# Reading a minibinder interface, one substitution at a time

The target was the DNA mimic protein DMP19 C-terminal domain-containing protein from Fimbriiglobus ruber.

Target sequence: MLSVAEFDAIPADDEYPIDGYYETLIDRNERITHEVYEQPERLKELTAGQRMLIQLGTFDSQVKNGGVTQFFWNCTEHIFDVADWIEQLTLPELQANYDRALEALVGKKDRWLELRAEWIQGRDNPNWVSFRQTYELLELGWFDKTYFDKHGYNERQEWVQQSRGFHHTLLTRLAGYVCVHRTEFVTE

Starting minibinder: MTKEELKKYQKRAVRRLAKISKSLLKEDPDLTREDIKEIYEFAAEYVAPFAEEFIKEYEKEQQ

Co-folded model of the target and the binder:
């Protein structure tokens, strides 16, 4: 945890103020983050805000890397906690999309579990066919499209941002939470 | 996590699964009661590590 002075010194980025919080607060919890990955029950040793940063940060990172399908595959133990954080942050549109993505996974759980079992058996030489097949199974590209900002050409043939994705909404709300709930990240 | 916080978390999780199950039944009426039970069992395995503490507390109360 930080001192009050250290917290107040965190730089604010104009577009993504959460980035300063991630760098400072996640770096301070790097050992705990690794231990939580190995032993998820260690999450209960953290404040609610610290857990939220770790789990939503993991979600955001995984979706940026390989979509929500990758997040489900790599971070299965977090998928329901992330649903709960989205609900608690009062993000109804992202919540609806995420709950619909969960529905796809749950509705196809038997085949999804078979694919993961084939992957796990090849741990040192993973079965990349099974991993690629999970994308065809779940068909969640629509989630990823709504999550990211959209760009395109305007009437003047300029390449511009056309809309904000839920990625920006999530990270803005999370930064707001950290600002309001600073006692979860500092010591006296 | 307090016992009350865990209880609220589990209540929200069960509500979420109920909505998902109803939606799945509307899309695939051939799903059986046993299929729905398996959906809850799958989710219970992954609801969160904190759910085990709640189950342990309930089991103590049954003794």
């Amino acid at each position: 945890m930080l001192s009050v002075a250290e917290f107040d010194a965190i730089p604010a980025d104009d577009e993504y103020p959460i980035d300063g919080y991630y760098e400072t607060l996640i770096d301070r919890n790097e050992r705990i983050t690794h231990e939580v990955y190995e032993q998820p029950e260690r999450l209960k040793e953290l404040t609610a805000g610290q857990r939220m940063l770790i789990q939503l940060g993991t979600f955001d990172s995984q979706v940026k890397n390989g979509g929500v399908t990758q997040f489900f595959w790599n971070c299965t133990e977090h998928i329901f906690d992330v649903a709960d954080w989205i609900e608690q942050l009062t993000l109804p549109e992202l919540q609806a999309n995420y709950d619909r993505a969960l529905e796809a996974l749950v509705g196809k759980k038997d085949r999804w579990l078979e694919l993961r079992a084939e992957w796990i058996q090849g741990r040192d030489n993973p079965n990349w066919v099974s991993f690629r097949q999970t994308y065809e199974l779940l068909e969640l590209g629509w989630f990823d499209k709504t999550y990211f900002d959209k760009h395109g050409y305007n009437e003047r043939q300029e390449w511009v941002q056309q809309s904000r994705g839920f990625h920006h909404t999530l990270l803005t709300r999370l930064a707001g939470y950290v600002c309001v709930h600073r006692t979860e990240f500092v010591t006296e | 996590m307090t016992k009350e916080e865990l209880k609220k978390y589990q209540k929200r999780a069960v509500r979420r699964l109920a909505k998902i199950s109803k939606s799945l039944l509307k899309e695939d009426p051939d799903l059986t009661r046993e299929d729905i039970k398996e959906i809850y069992e799958f989710a219970a395995e992954y609801v969160a590590p904190f759910a085990e503490e709640f189950i342990k507390e309930y089991e103590k109360e049954q003794q």

Every structure and binding outcome here came from computer prediction, and none was measured.

## Round 1: R16->T

Binder R16, on helix 1, lay against target A83 and D99 and formed salt bridges with E87 and D99. In the R16->T variant, predicted recognition of the target was far poorer. The model found no reliable way to seat it. Threonine is short and neutral, so it probably could not span the acidic pair.

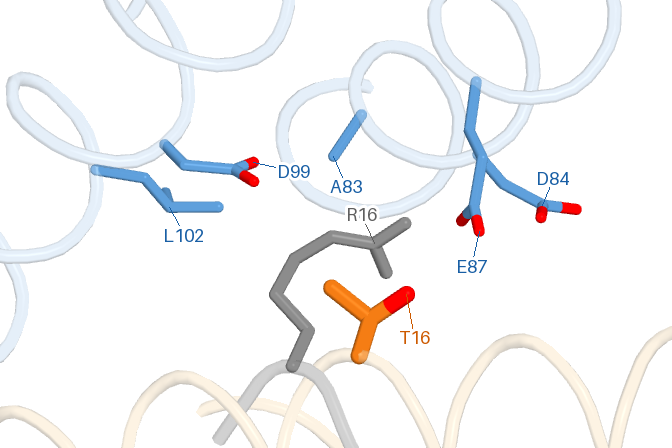
R16->T near target A83, E87 and D99, with the old side chain gray, the new one orange and target residues blue. Dashes in these pictures mark polar contacts in a single prediction; a bond that most other predictions lack is treated as absent in the text.

## Round 2: R16->K

Lysine next replaced the same bridging arginine. For R16->K, computed binding was much lower, with no dependable placement. Positive charge alone seemed insufficient: arginine's broad guanidinium group can engage two carboxylates more readily than lysine's single amine.

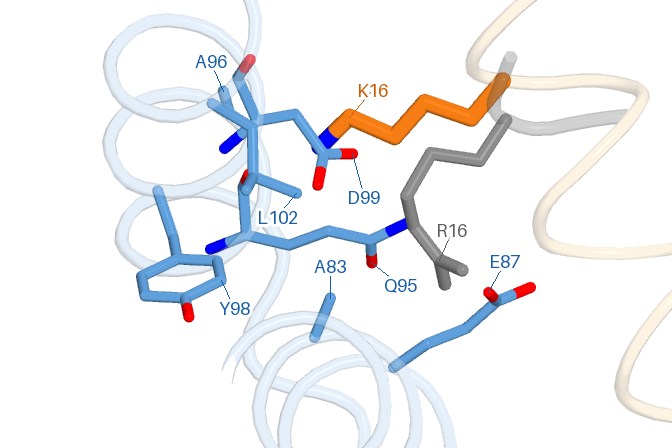
R16->K laid onto the earlier pose, near target A83, E87 and D99.

## Round 3: F42->L

On binder helix 2, F42 nestled against target V106, K109, W112 and L113. With F42->L, the incumbent was predicted to remain by far the better binder. The variant's position on the target was uncertain. Leucine is hydrophobic too, but likely too small to cover this patch.

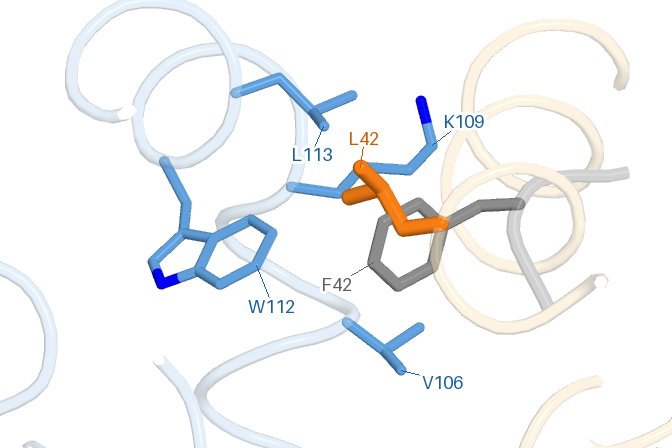
F42->L laid onto the earlier pose, near target V106, K109, W112 and L113.

## Round 4: I20->H

Binder I20, on helix 1, rested against target E103. The I20->H variant was dropped, with far worse modelled binding. No trustworthy complex emerged. A polar ring may have fitted poorly where a nonpolar side chain could lie along the glutamate's carbon stem.

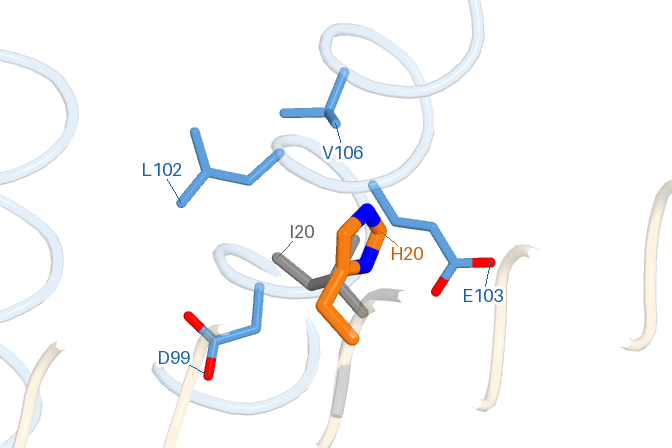
I20->H laid onto the earlier pose, near target L102, E103 and V106.

## Round 5: P49->W

Binder P49, in helix 3, had no consistent contact with the target. Prediction placed P49->W far below the incumbent. The variant lacked a clear binding position, which the contacts did not explain. Trading a rigid proline for a bulky ring may have disturbed the binder's own shape.

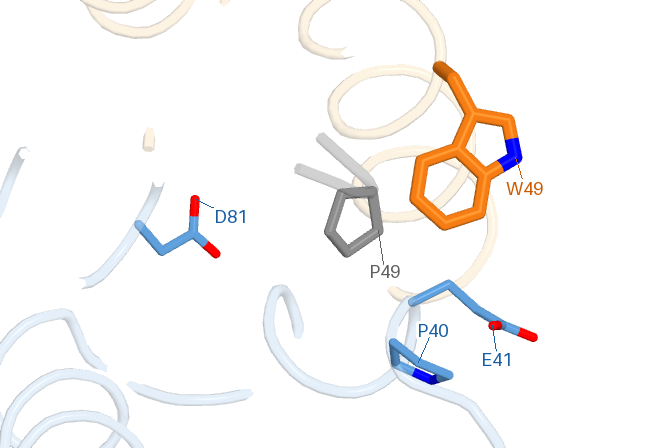
P49->W laid onto the earlier pose, near target P40, E41 and D81.

## Round 6: R12->H

Binder R12, on helix 1, made a salt bridge with target D84 and leaned on E87 and Q88. Introducing R12->H severely compromised predicted affinity. The variant could not be docked with confidence. Histidine is shorter and mostly uncharged, so it probably could not sustain the bridge.

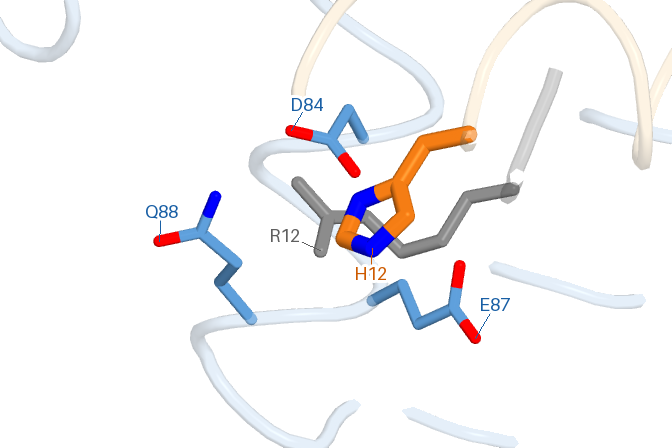
R12->H near target D84, E87 and Q88.

## Round 7: R12->M

Methionine then replaced the arginine paired with target D84. In this variant, modelled recognition was much poorer, and its placement was again unreliable. Methionine retains a long, flexible chain, so both results suggested that this acidic spot needed arginine's charged tip.

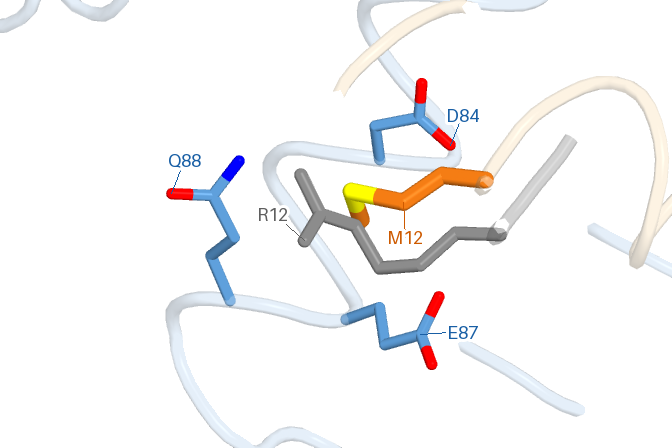
R12->M near target D84, E87 and Q88.

## Round 8: E38->L

Binder E38, on helix 2, formed a salt bridge with target K109 while sitting near the like-charged D110. For E38->L, predicted binding was far lower. No convincing arrangement was found. Losing the attraction to K109 probably cost more than escaping D110 saved.

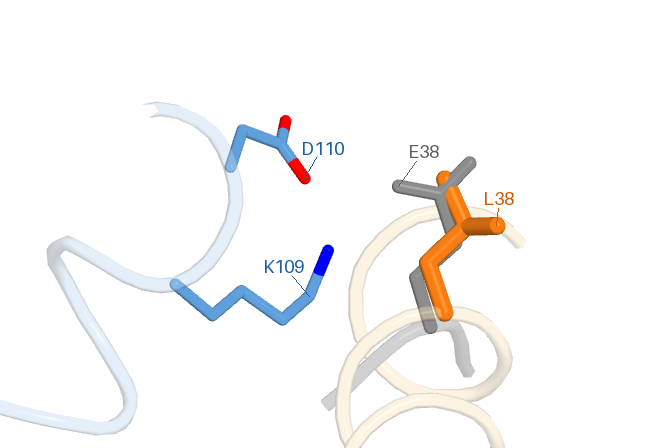
E38->L near target K109 and D110.

## Round 9: A43->K

Binder A43, on helix 2, sat against target F80. Against A43->K, the incumbent was expected to bind far better. The model could not settle on a complex. A long, charged side chain likely crowded a nonpolar spot that suited a methyl group.

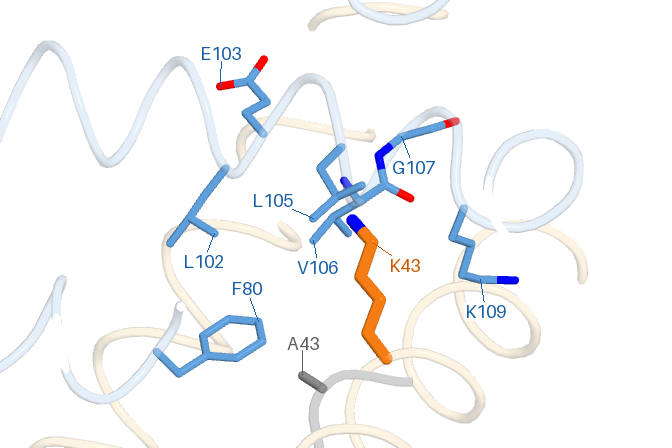
A43->K laid onto the earlier pose, near target F80, L102 and V106.

## Round 10: A13->Q

Binder A13, on helix 1, made no lasting contact with the target. The A13->Q variant was a keeper, with better predicted binding, and became the incumbent.

Q13 lay against target F80 and hydrogen-bonded to its backbone. Glutamine apparently crossed a gap that alanine could not, supplying both a surface for packing and an amide to pair with the main chain.

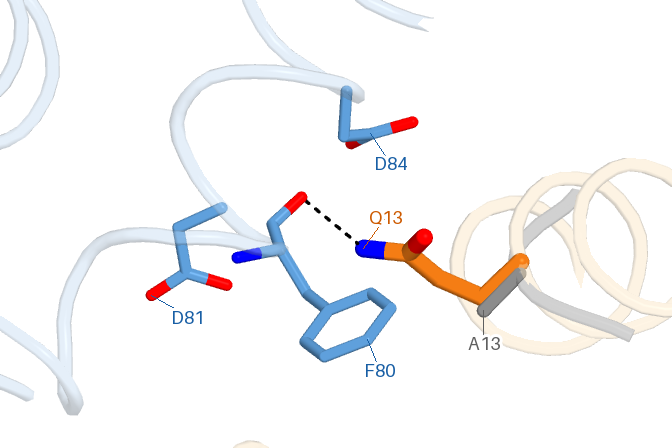
A13->Q near target F80, D81 and D84.

## Round 11: F42->I

In the new incumbent, binder F42 touched target L105, V106, K109, W112 and L113. Modelling placed F42->I far below that design.

Of those partners, I42 retained only K109, though it picked up F80. Elsewhere, binder L17 settled against F80 and binder Y46 lost target T76. Together with the leucine result, this suggested that the patch needed the reach and flat face of an aromatic ring.

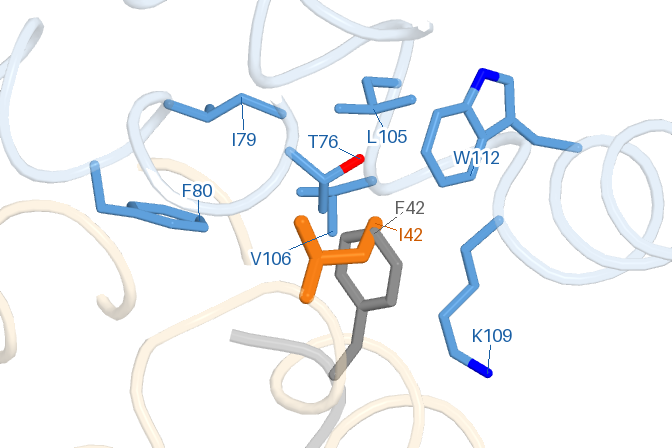
F42->I near target F80, V106, K109 and W112.

## Round 12: D30->N

Binder D30 sat in a loop without steady target contacts. Introducing D30->N left predicted affinity about the same, and the incumbent stayed. N30 was equally uninvolved, so the lost charge probably mattered little this far from the interface.

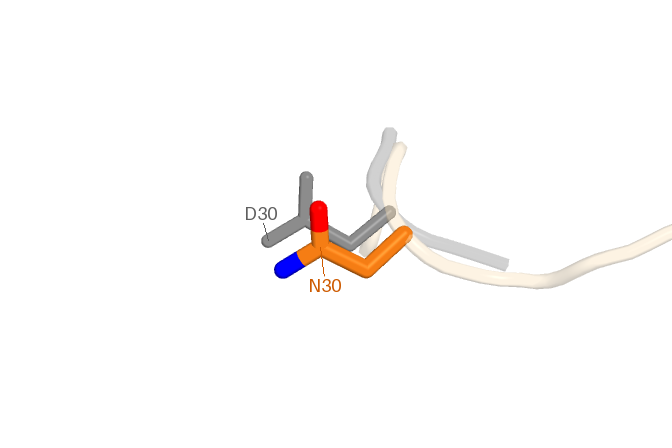
D30->N, with no target residue close enough to draw.

## Round 13: A18->S

Binder A18, on helix 1, also had no regular partner on the target. In the A18->S variant, predicted recognition was intact but no better, so it was not adopted. S18 stayed clear of the target, which likely made its hydroxyl harmless. Neighboring L17 gained contact with target F80, without evident benefit.

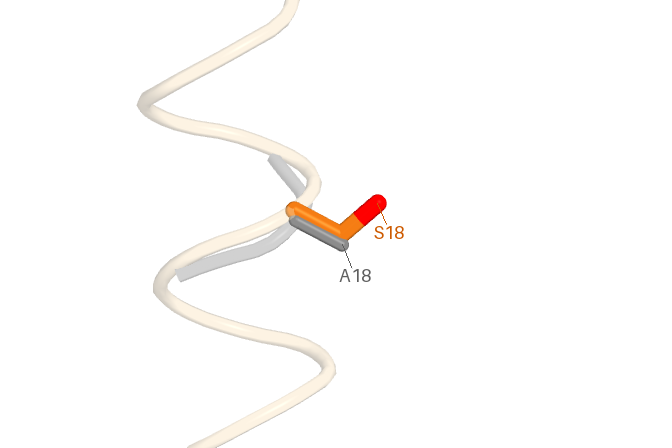
A18->S, with no target residue close enough to draw.

## Round 14: Y46->K

Binder Y46, in a loop, rested on target T76 and F80. For Y46->K, computed binding held steady, leaving the incumbent in place. K46 touched both residues, its carbon chain perhaps standing in for the ring. Binder L17 also met F80, and binder P49 met target K44.

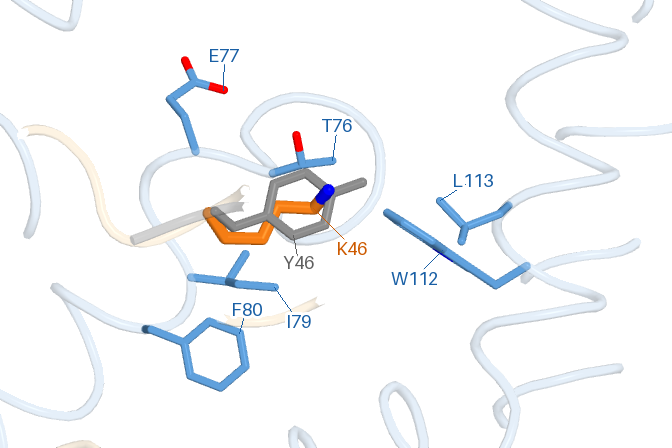
Y46->K near target T76, F80 and W112.

## Round 15: Y46->F

This substitution removed just the hydroxyl from the tyrosine beside target T76 and F80. With Y46->F, the incumbent was roughly matched in predicted binding and was retained. F46 kept both contacts and added target W112. Since lysine had served equally well, this position seemed to need neither hydroxyl nor ring.

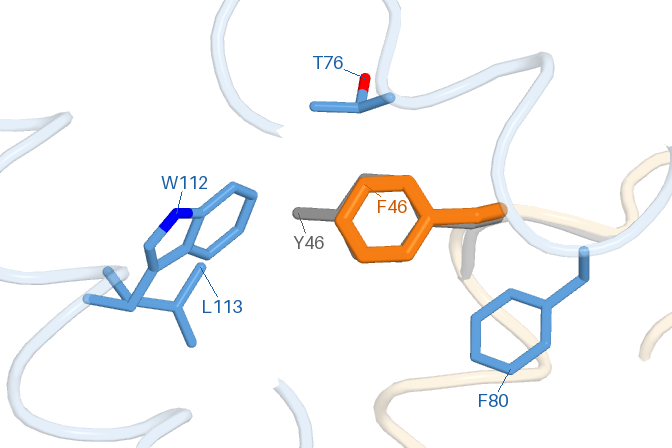
Y46->F near target T76, F80 and W112.

## Round 16: L17->V

Binder L17, on helix 1, only grazed target F80. The L17->V variant brought no real gain or loss in modelled binding and was set aside. V17 also just brushed F80, so shortening the side chain probably sacrificed little. Binder R16 lost its packing against target D99, at no apparent cost.

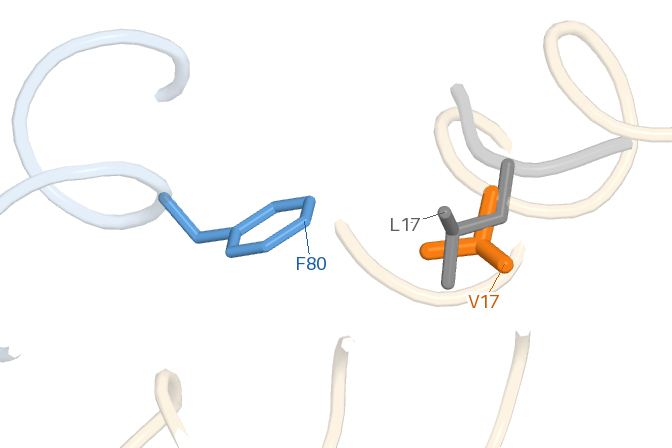
L17->V near target F80.

## Round 17: A44->G

Binder A44 lay in the loop after helix 2, with no persistent target contact. Prediction placed A44->G above the incumbent, and it was carried forward alongside Q13.

G44 did not engage the target either. Binder L17 came to rest on target F80 and binder Y46 lost T76, but both shifts had also accompanied F42->I, so the contacts did not explain the gain. Glycine's backbone freedom may have let the loop settle more comfortably.

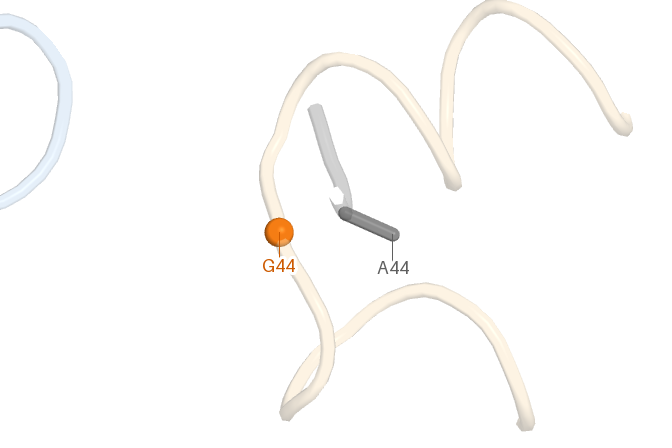
A44->G, with no target residue close enough to draw.

## Round 18: Y9->M

Binder Y9, on helix 1, hydrogen-bonded to target D81 and lay against D81 and D84. Introducing Y9->M roughly conserved predicted affinity, and the incumbent stood. M9 lost the hydrogen bond and only skimmed the two aspartates, suggesting that the tyrosine's contacts contributed little.

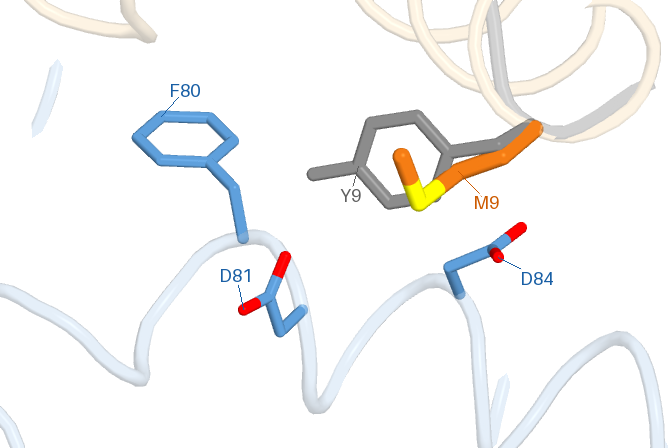
Y9->M near target F80, D81 and D84.

## The resulting design

The overall best carried A13->Q and A44->G. It was predicted to bind far better than the starting design, with a confidently modelled interface.

Final sequence: MTKEELKKYQKRQVRRLAKISKSLLKEDPDLTREDIKEIYEFAGEYVAPFAEEFIKEYEKEQQ

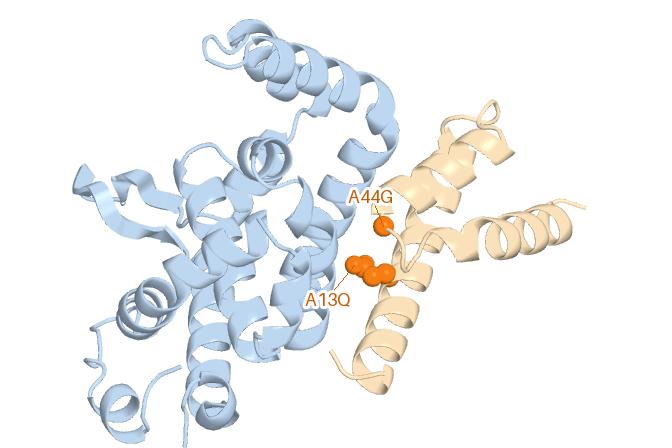
The whole final complex, with the target pale blue, the binder pale orange and the side chains changed from the start as orange spheres.

## What this target wants

The predictions favored arginines on binder helix 1 facing the target's acidic residues: R12 for D84, and R16 for E87 and D99. Beside them, they favored glutamine at binder position 13, reaching the backbone of target F80. Binder R15 and S23 added polar contacts with target E87 and E103, respectively, but were never varied.

On the hydrophobic side, the predictions favored a broad aromatic ring at binder position 42, which finally touched target F80, L105, V106, K109, W112 and L113. They preferred nonpolar I20 against target L102, E103 and V106, small A43 against F80, and acidic E38 opposite K109. Away from direct contact, they favored glycine at binder position 44 and keeping proline at 49.

Binder positions 9, 17, 18, 30 and 46 tolerated the substitutions tried. The changes to avoid, by these predictions, were replacing R12 or R16 (even with lysine at 16), shrinking F42 to an aliphatic residue, removing E38's charge, and putting bulky or polar groups into the close-fitting sites at 20 and 43.